A small polar surface with charges of both signs is an awkward thing to bind, because every group that gives up its water needs a suitable partner in return. The site considered here, on a helix-turn-helix transcriptional regulator from Betaproteobacteria, set several arginines alongside an aspartate, a histidine and a tyrosine. The binder was a nanobody (VHH).

Target sequence: MPPSIKPSDAQQRFASNMRRIRLAKNLTQEKVAEAADLHVNYISSVERAKRNISIRNIERIAIALDVPMSVLLMDEQEAQHTPAPLPASNPSKGP

Starting nanobody: EVQLVESGGGVVQPGRSLRLSCAASGFTISSSYMHWVRQAPGKGLEWIGNIDNEGFTYYNPSLKSLVTISRDDSTNTLYLQMNSLRAEDTAIYYCARGGEPGLSGREAIRLLDSWGKGTLVTVSS

All structures and binding outcomes described here were computed, not measured. Residues are numbered sequentially along each chain, without an antibody numbering scheme.

In the starting model, the binder's CDR2 loop met target Arg51 and the patch formed by His39, Asn41 and Tyr42. CDR3 reached target Asp37, His39, Arg56, Asn57 and Arg60, while the binder's framework residue Trp47 rested on target His39. Each variant carried one or two swaps in the binder and was compared with the parent, the best design up to that point. Only swaps from an improved variant were carried forward.

## Variant 1: G102F and S104N

In CDR3, Gly102 formed a backbone-to-backbone hydrogen bond with target His39, and Ser104 lay against the same histidine. With G102F and S104N in place, the binder was predicted to bind far more loosely. No reliable pose emerged. A phenyl ring may have crowded the close backbone approach, but the two swaps could not be judged separately.

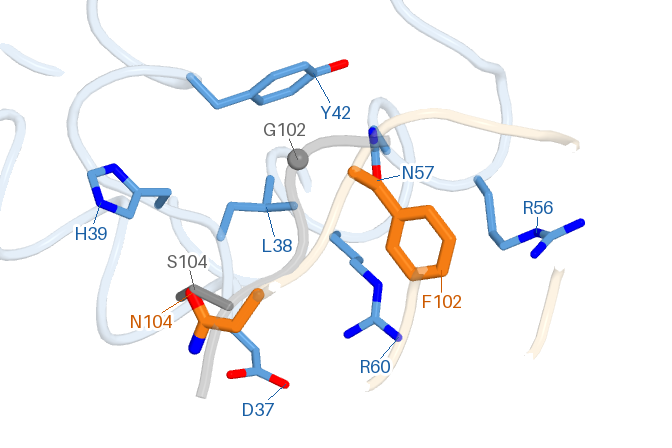
G102F and S104N near target Asp37, Leu38, His39 and Tyr42, with old side chains gray, new ones orange and target residues blue. Here and below, any dashes link polar atoms that lie close in one sampled model; the text goes by what most predictions agree on, which may be fewer bonds.

## Variant 2: Y58H

Binder Tyr58, in CDR2, leaned on target His39, Asn41 and Tyr42. Y58H was computed to be an affinity-reducing swap, and the parent stayed. The model could not place this variant with confidence. Histidine, with its smaller and more polar ring, probably offered the patch a poorer packing surface.

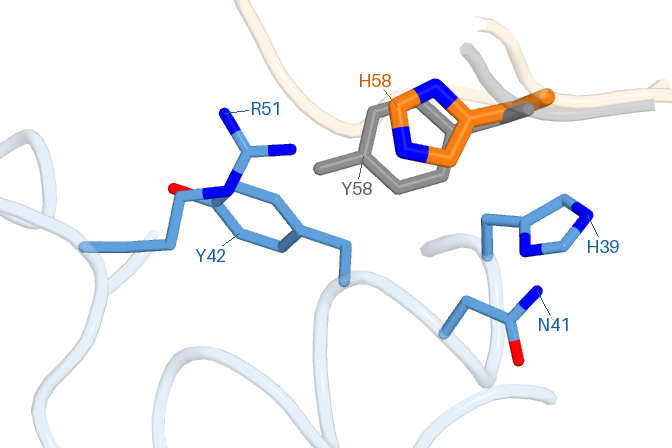
Y58H with target His39, Asn41, Tyr42 and Arg51.

## Variant 3: E100Y

E100Y replaced a binder glutamate that lay along target Arg56 and formed salt bridges with both Arg56 and Arg60. The direction of predicted binding was steeply downward. No dependable geometry remained, most likely because a neutral ring could not balance the arginines as a carboxylate had.

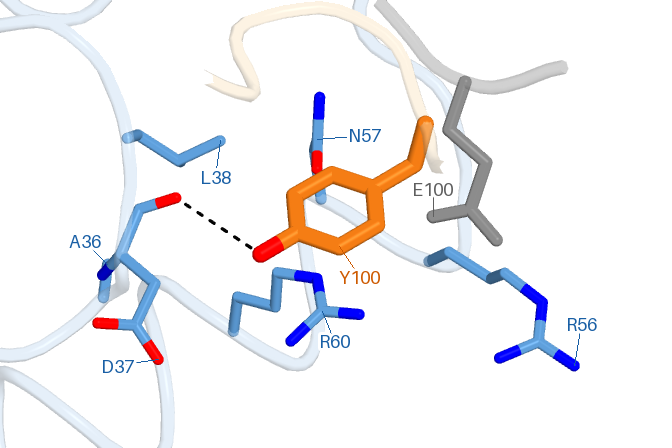
E100Y with target Arg56, Asn57 and Arg60 among the residues drawn.

## Variant 4: G102D and S104D

G102D and S104D put aspartates in place of the binder's glycine and serine at target His39. Modified in this way, the binder fell sharply in predicted affinity, and its contacts were unresolved. Added negative charge near target Asp37 was one plausible cause, and crowding at binder position 102 another.

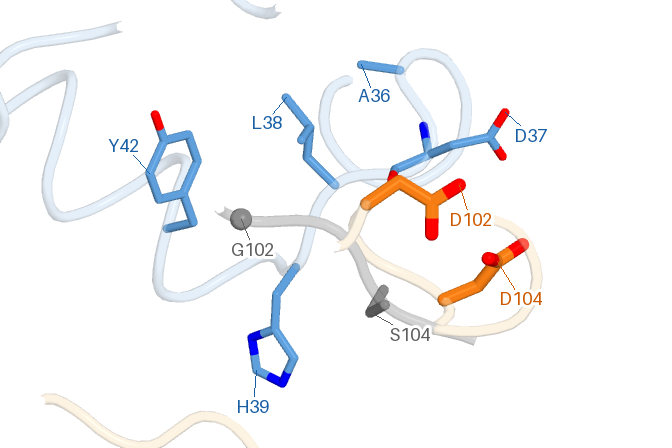
G102D and S104D laid onto the parent's pose, near target Asp37, Leu38 and His39.

## Variant 5: P101L and L103K

Binder Pro101 hydrogen-bonded through its backbone to target Asn57, and binder Leu103 rested against target Arg60. Once P101L and L103K were made, the modelled interaction was severely undermined. No convincing complex formed. Losing proline may have loosened the loop, or lysine may have been repelled by the arginine.

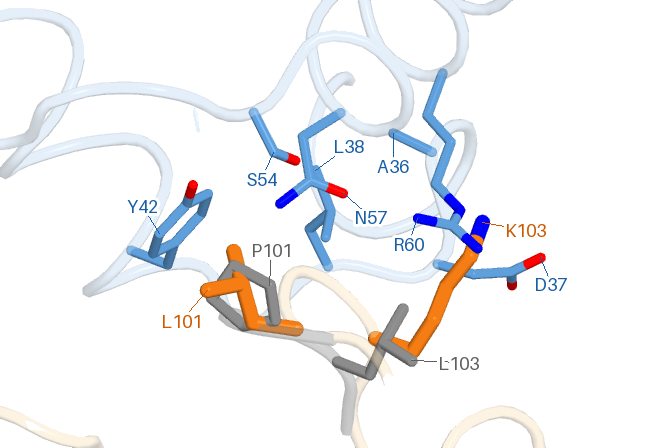
P101L and L103K superimposed on the parent's pose, near target Tyr42, Asn57 and Arg60.

## Variant 6: G105P and E107L

Binder Gly105 had no lasting contact with the target, whereas Glu107 pressed against target Asp37, bringing like charges together. G105P and E107L rendered the binder stickier in the prediction, and this variant became the parent.

Leu107 kept the contact with target Asp37 without the charge, while Pro105 found no steady partner. Binder Ser104 left target His39 and gained hydrogen bonds to target Asp37, including a backbone pairing. Binder Tyr58 gained a hydrogen bond to target Arg51, and binder Leu103 eased off target Arg60. Relief of repulsion probably let the loop settle, although proline may also have shaped it.

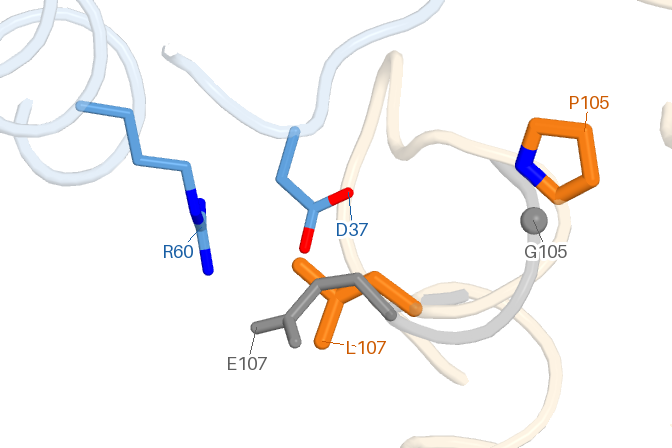
E107L and G105P with target Asp37 and Arg60.

## Variant 7: E54Q

Binder Glu54, in CDR2, formed a salt bridge with target Arg51. With E54Q, the binder was expected to hold the target more loosely than the new parent did. Gln54 still reached the arginine, but through a hydrogen bond. Because the two side chains are nearly the same size, the lost charge was the likely cause.

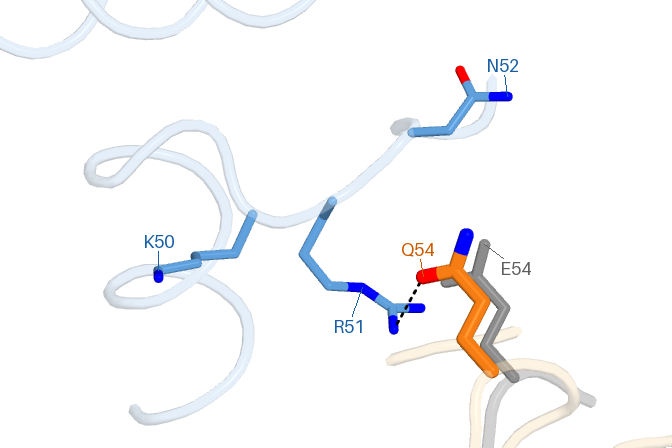
E54Q with target Lys50, Arg51 and Asn52.

## Variant 8: P101D and S104P

The backbone of binder Pro101 bonded to target Asn57, while binder Ser104 now hydrogen-bonded to target Asp37 and nestled against Asp37 and Leu38. P101D with S104P was a strongly affinity-reducing change in the model, leaving no trustworthy pose. Proline lacks both a backbone NH and a hydroxyl, which made S104P a suspect, though the pair did not isolate it.

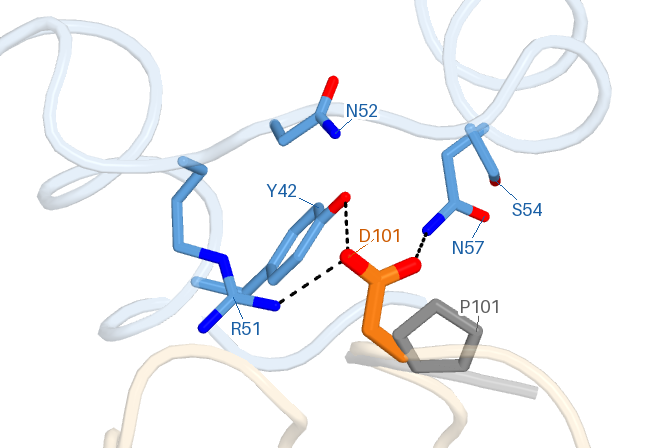
P101D with target Tyr42, Arg51 and Asn57 among the residues drawn.

## Variant 9: S31D and S104P

S31D altered a CDR1 serine with no steady target contact, and S104P again removed the binder's serine at target Asp37 and Leu38. Predicted binding went far downward, and the binder's placement was uncertain. A second large loss involving Pro104 suggested that the serine's hydrogen bonds mattered.

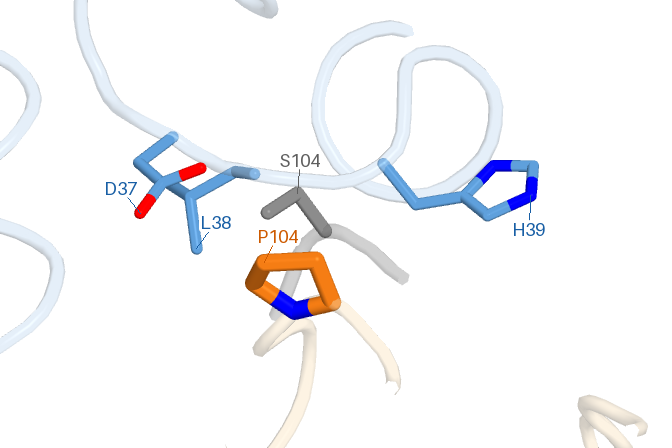
S104P with target Asp37, Leu38 and His39.

## Variant 10: G102K

G102K alone replaced the binder glycine whose backbone paired with target His39. Computed affinity fell steeply. No clear binding mode was found, but the loss could now be assigned to this position. The backbone pairing probably depended on glycine's small size or its unusual conformational freedom.

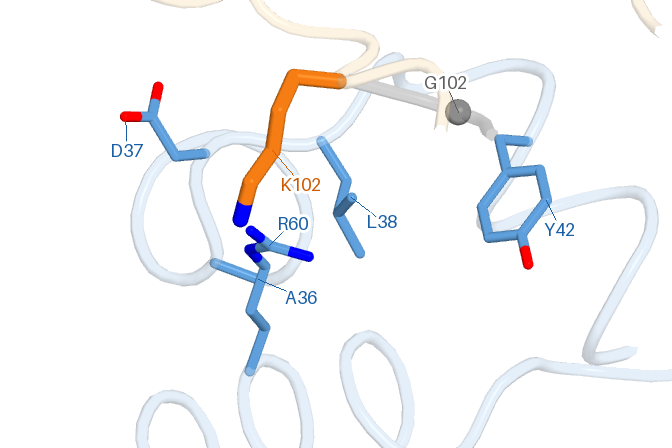
G102K laid onto the parent's pose, near target Asp37, Leu38, Tyr42 and Arg60.

## Variant 11: L107E

Binder Leu107 sat against target Asp37. Once L107E restored the original glutamate, the predicted interaction was badly undermined, with no well-defined pose. Pro105 was still present, so it could not sustain the earlier gain alone. The result supported the inference that an acid here was repelled by the target's aspartate.

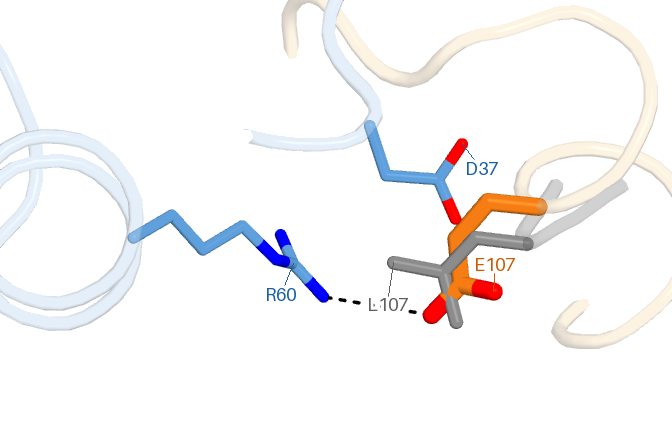
L107E with target Asp37 and Arg60.

## Variant 12: E100D and L103F

Binder Glu100 bridged target Arg56 and Arg60, while binder Leu103 only grazed target Asp37, Leu38, His39, Asn57 and Arg60. E100D and L103F left the binder much less sticky in the model. The new contacts could not be established. Aspartate kept the charge but may have lacked the reach, or phenylalanine may have been too bulky.

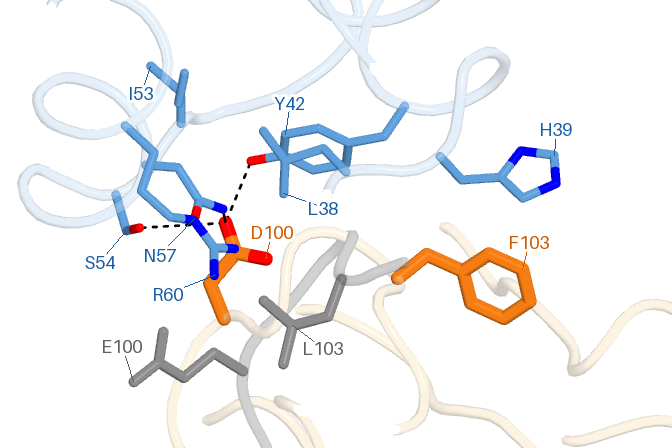
L103F and E100D near target Leu38, His39, Tyr42, Asn57 and Arg60.

## Variant 13: D52W and L103W

Binder Asp52 formed a salt bridge with target Arg51, and binder Leu103 merely brushed the surface. Carrying D52W and L103W, the binder was predicted to bind far more weakly. No credible pose was obtained. The variant lost a charge pair and added two large rings, and either change could have been responsible.

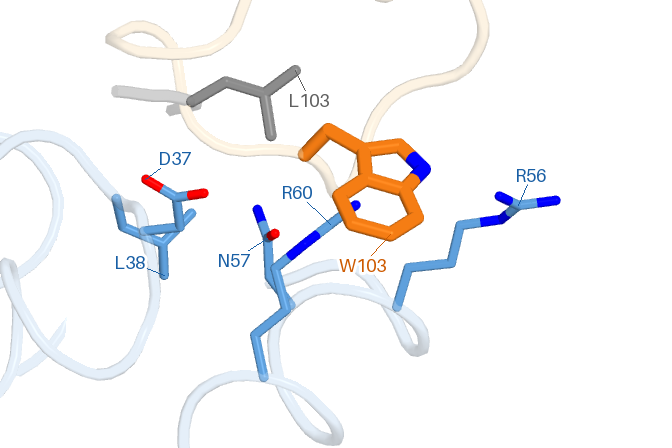
L103W superimposed on the parent's pose, near target Asp37, Leu38, Asn57 and Arg60.

## Variant 14: S104T

S104T added a methyl group to the binder serine that hydrogen-bonded to target Asp37 and touched Leu38. The swap was computed to reduce affinity greatly, and the binder had no assured position on the target. Since threonine retains a hydroxyl, its branching probably interfered with the fit or the local backbone shape. A chemically conservative swap need not be structurally mild.

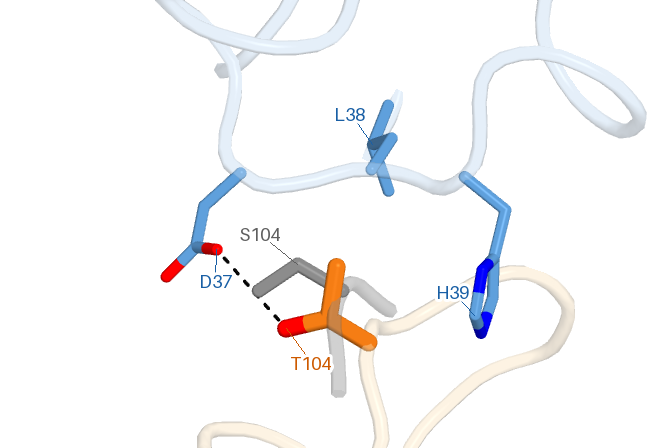
S104T with target Asp37, Leu38 and His39.

## Variant 15: G99E and P101D

Binder Gly99 had no consistent target contact, and Pro101 offered its backbone to target Asn57. With G99E and P101D, the direction of predicted binding was upward, and both swaps passed into the new parent.

Asp101 kept the backbone bond and added a salt bridge with target Arg51, whereas Glu99 found no steady partner. The bridge was the likeliest explanation, though neither swap was tested alone. This also suggested that the loss in variant 8 had owed more to S104P than to P101D.

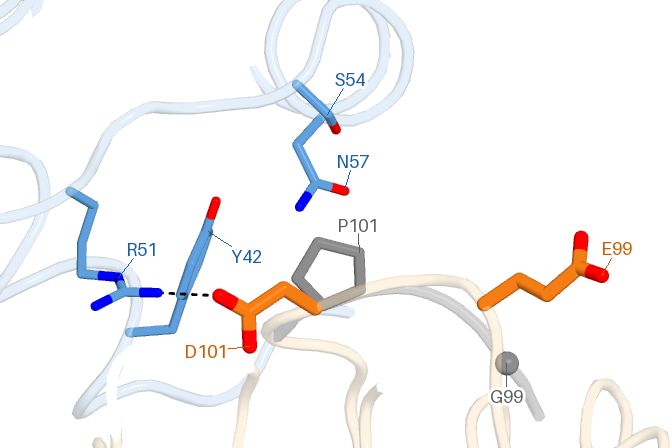
P101D and G99E with target Tyr42, Arg51, Ser54 and Asn57.

## Variant 16: D52L and S104H

D52L removed a binder acid paired with target Arg51, and S104H replaced the serine at target Asp37 and Leu38. Modelled affinity fell a long way.

Leu52 scarcely reached the arginine. His104 preserved the packing and the backbone pairing but lost serine's additional hydrogen bond to target Asp37, from which binder Leu107 also withdrew. A new hydrogen bond from binder Arg106 to the backbone of target Glu34 apparently could not compensate. Either swap may have dominated the loss.

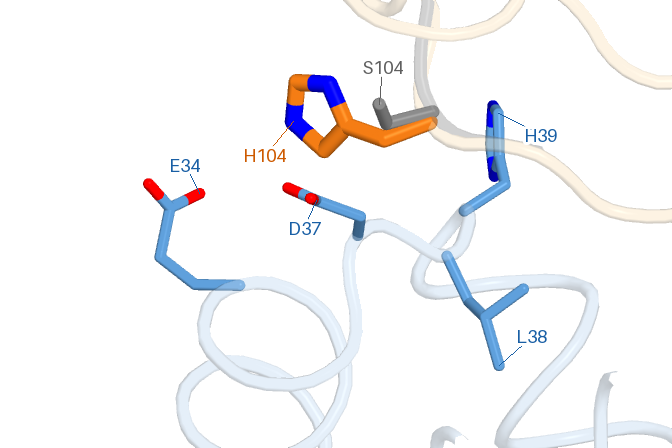
S104H with target Glu34, Asp37, Leu38 and His39.

## Variant 17: Y58L

In this parent, binder Tyr58 lay against target His39, Asn41 and Tyr42. Once Y58L was made, the predicted interaction was strengthened, and the swap was kept.

Leu58 covered the same patch, although binder Glu54 lost its salt bridge with target Arg51, so the contacts alone did not explain the gain. Taken with Y58H, the result suggested that nonpolar packing mattered more here than an aromatic ring.

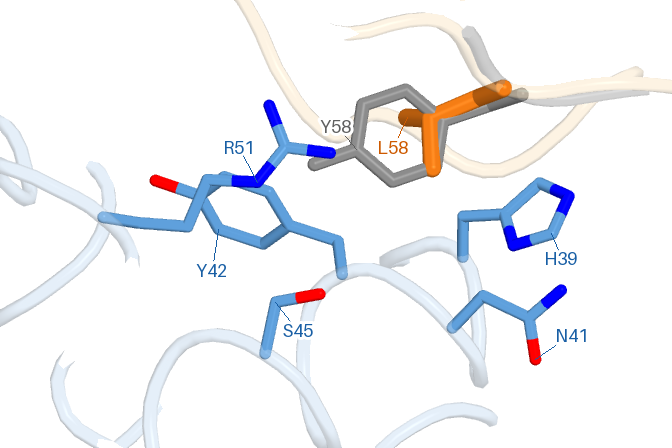
Y58L with target His39, Asn41, Tyr42, Ser45 and Arg51.

## Variant 18: G102T and L107N

Binder Gly102 paired with the backbone of target His39, and binder Leu107 rested on target Asp37. G102T and L107N made the binder far less sticky in the prediction, and the parent stood.

Thr102 kept the backbone pairing, touched target Tyr42 and hydrogen-bonded to target Asn57. Asn107 stayed against target Asp37 and hydrogen-bonded to it, and binder Pro105 met target His39. However, binder Asp101 lost its backbone bond to target Asn57, and binder Ser104 left target Leu38. The new polar contacts may not have repaid the cost of shedding water and shifting the loop.

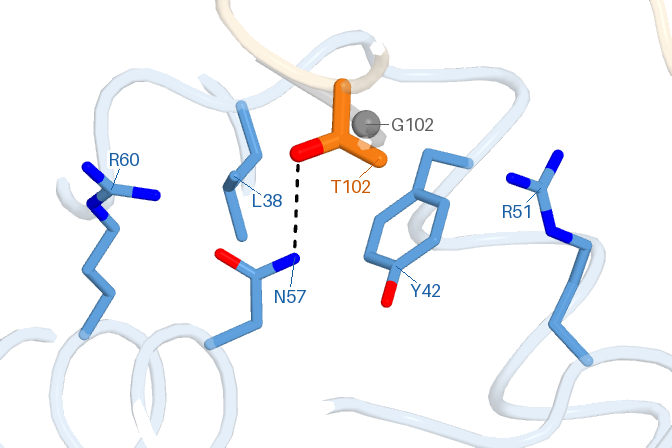
G102T with target Leu38, Tyr42, Arg51, Asn57 and Arg60.

## The final design and its site

The best design was variant 17, which carried Y58L, G99E, P101D, G105P and E107L. It was predicted to bind far better than the starting nanobody, and its interface was modelled with confidence.

Final nanobody: EVQLVESGGGVVQPGRSLRLSCAASGFTISSSYMHWVRQAPGKGLEWIGNIDNEGFTLYNPSLKSLVTISRDDSTNTLYLQMNSLRAEDTAIYYCARGEEDGLSPRLAIRLLDSWGKGTLVTVSS

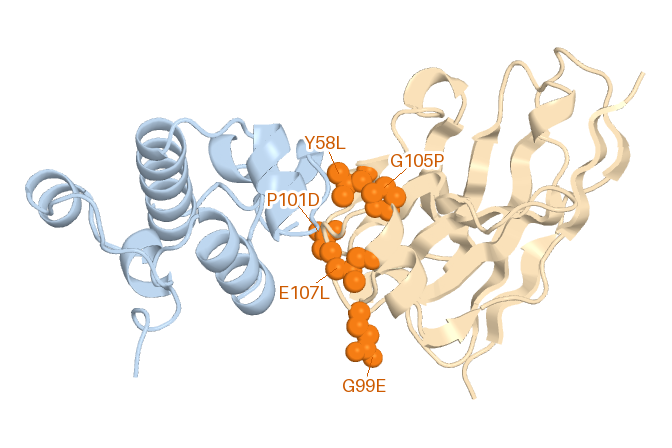
The whole final complex, with the target pale blue, the binder pale orange and the side chains that differ from the start as orange spheres.

The predictions favored acids facing the target's arginines. Binder Asp52 and Asp101 paired with target Arg51, with binder Phe56 packed against it, and binder Glu100 bridged target Arg56 and Arg60. Glutamate was also preferred to glutamine at binder position 54, although its bridge was absent from the final model.

Around target His39, they favored nonpolar packing and backbone hydrogen bonds. Binder Trp47 and Leu58 supplied the packing, and the backbones of binder Tyr59 and Gly102 supplied the bonds. At target Asp37, the preferred binder residues were a small, hydrogen-bonding serine at 104 and an uncharged leucine at 107.

The clearest things to avoid in the binder, by these predictions, were an acid at 107, histidine at 58 and loss of the charge at 100. Every variant that replaced Gly102 or Ser104 fared far worse, as did those altering Asp52 or Leu103, although the latter two were changed only in pairs. Overall, the models favored matching each of the target's charges locally while keeping binder positions 102 and 104 small enough for the two backbones to meet.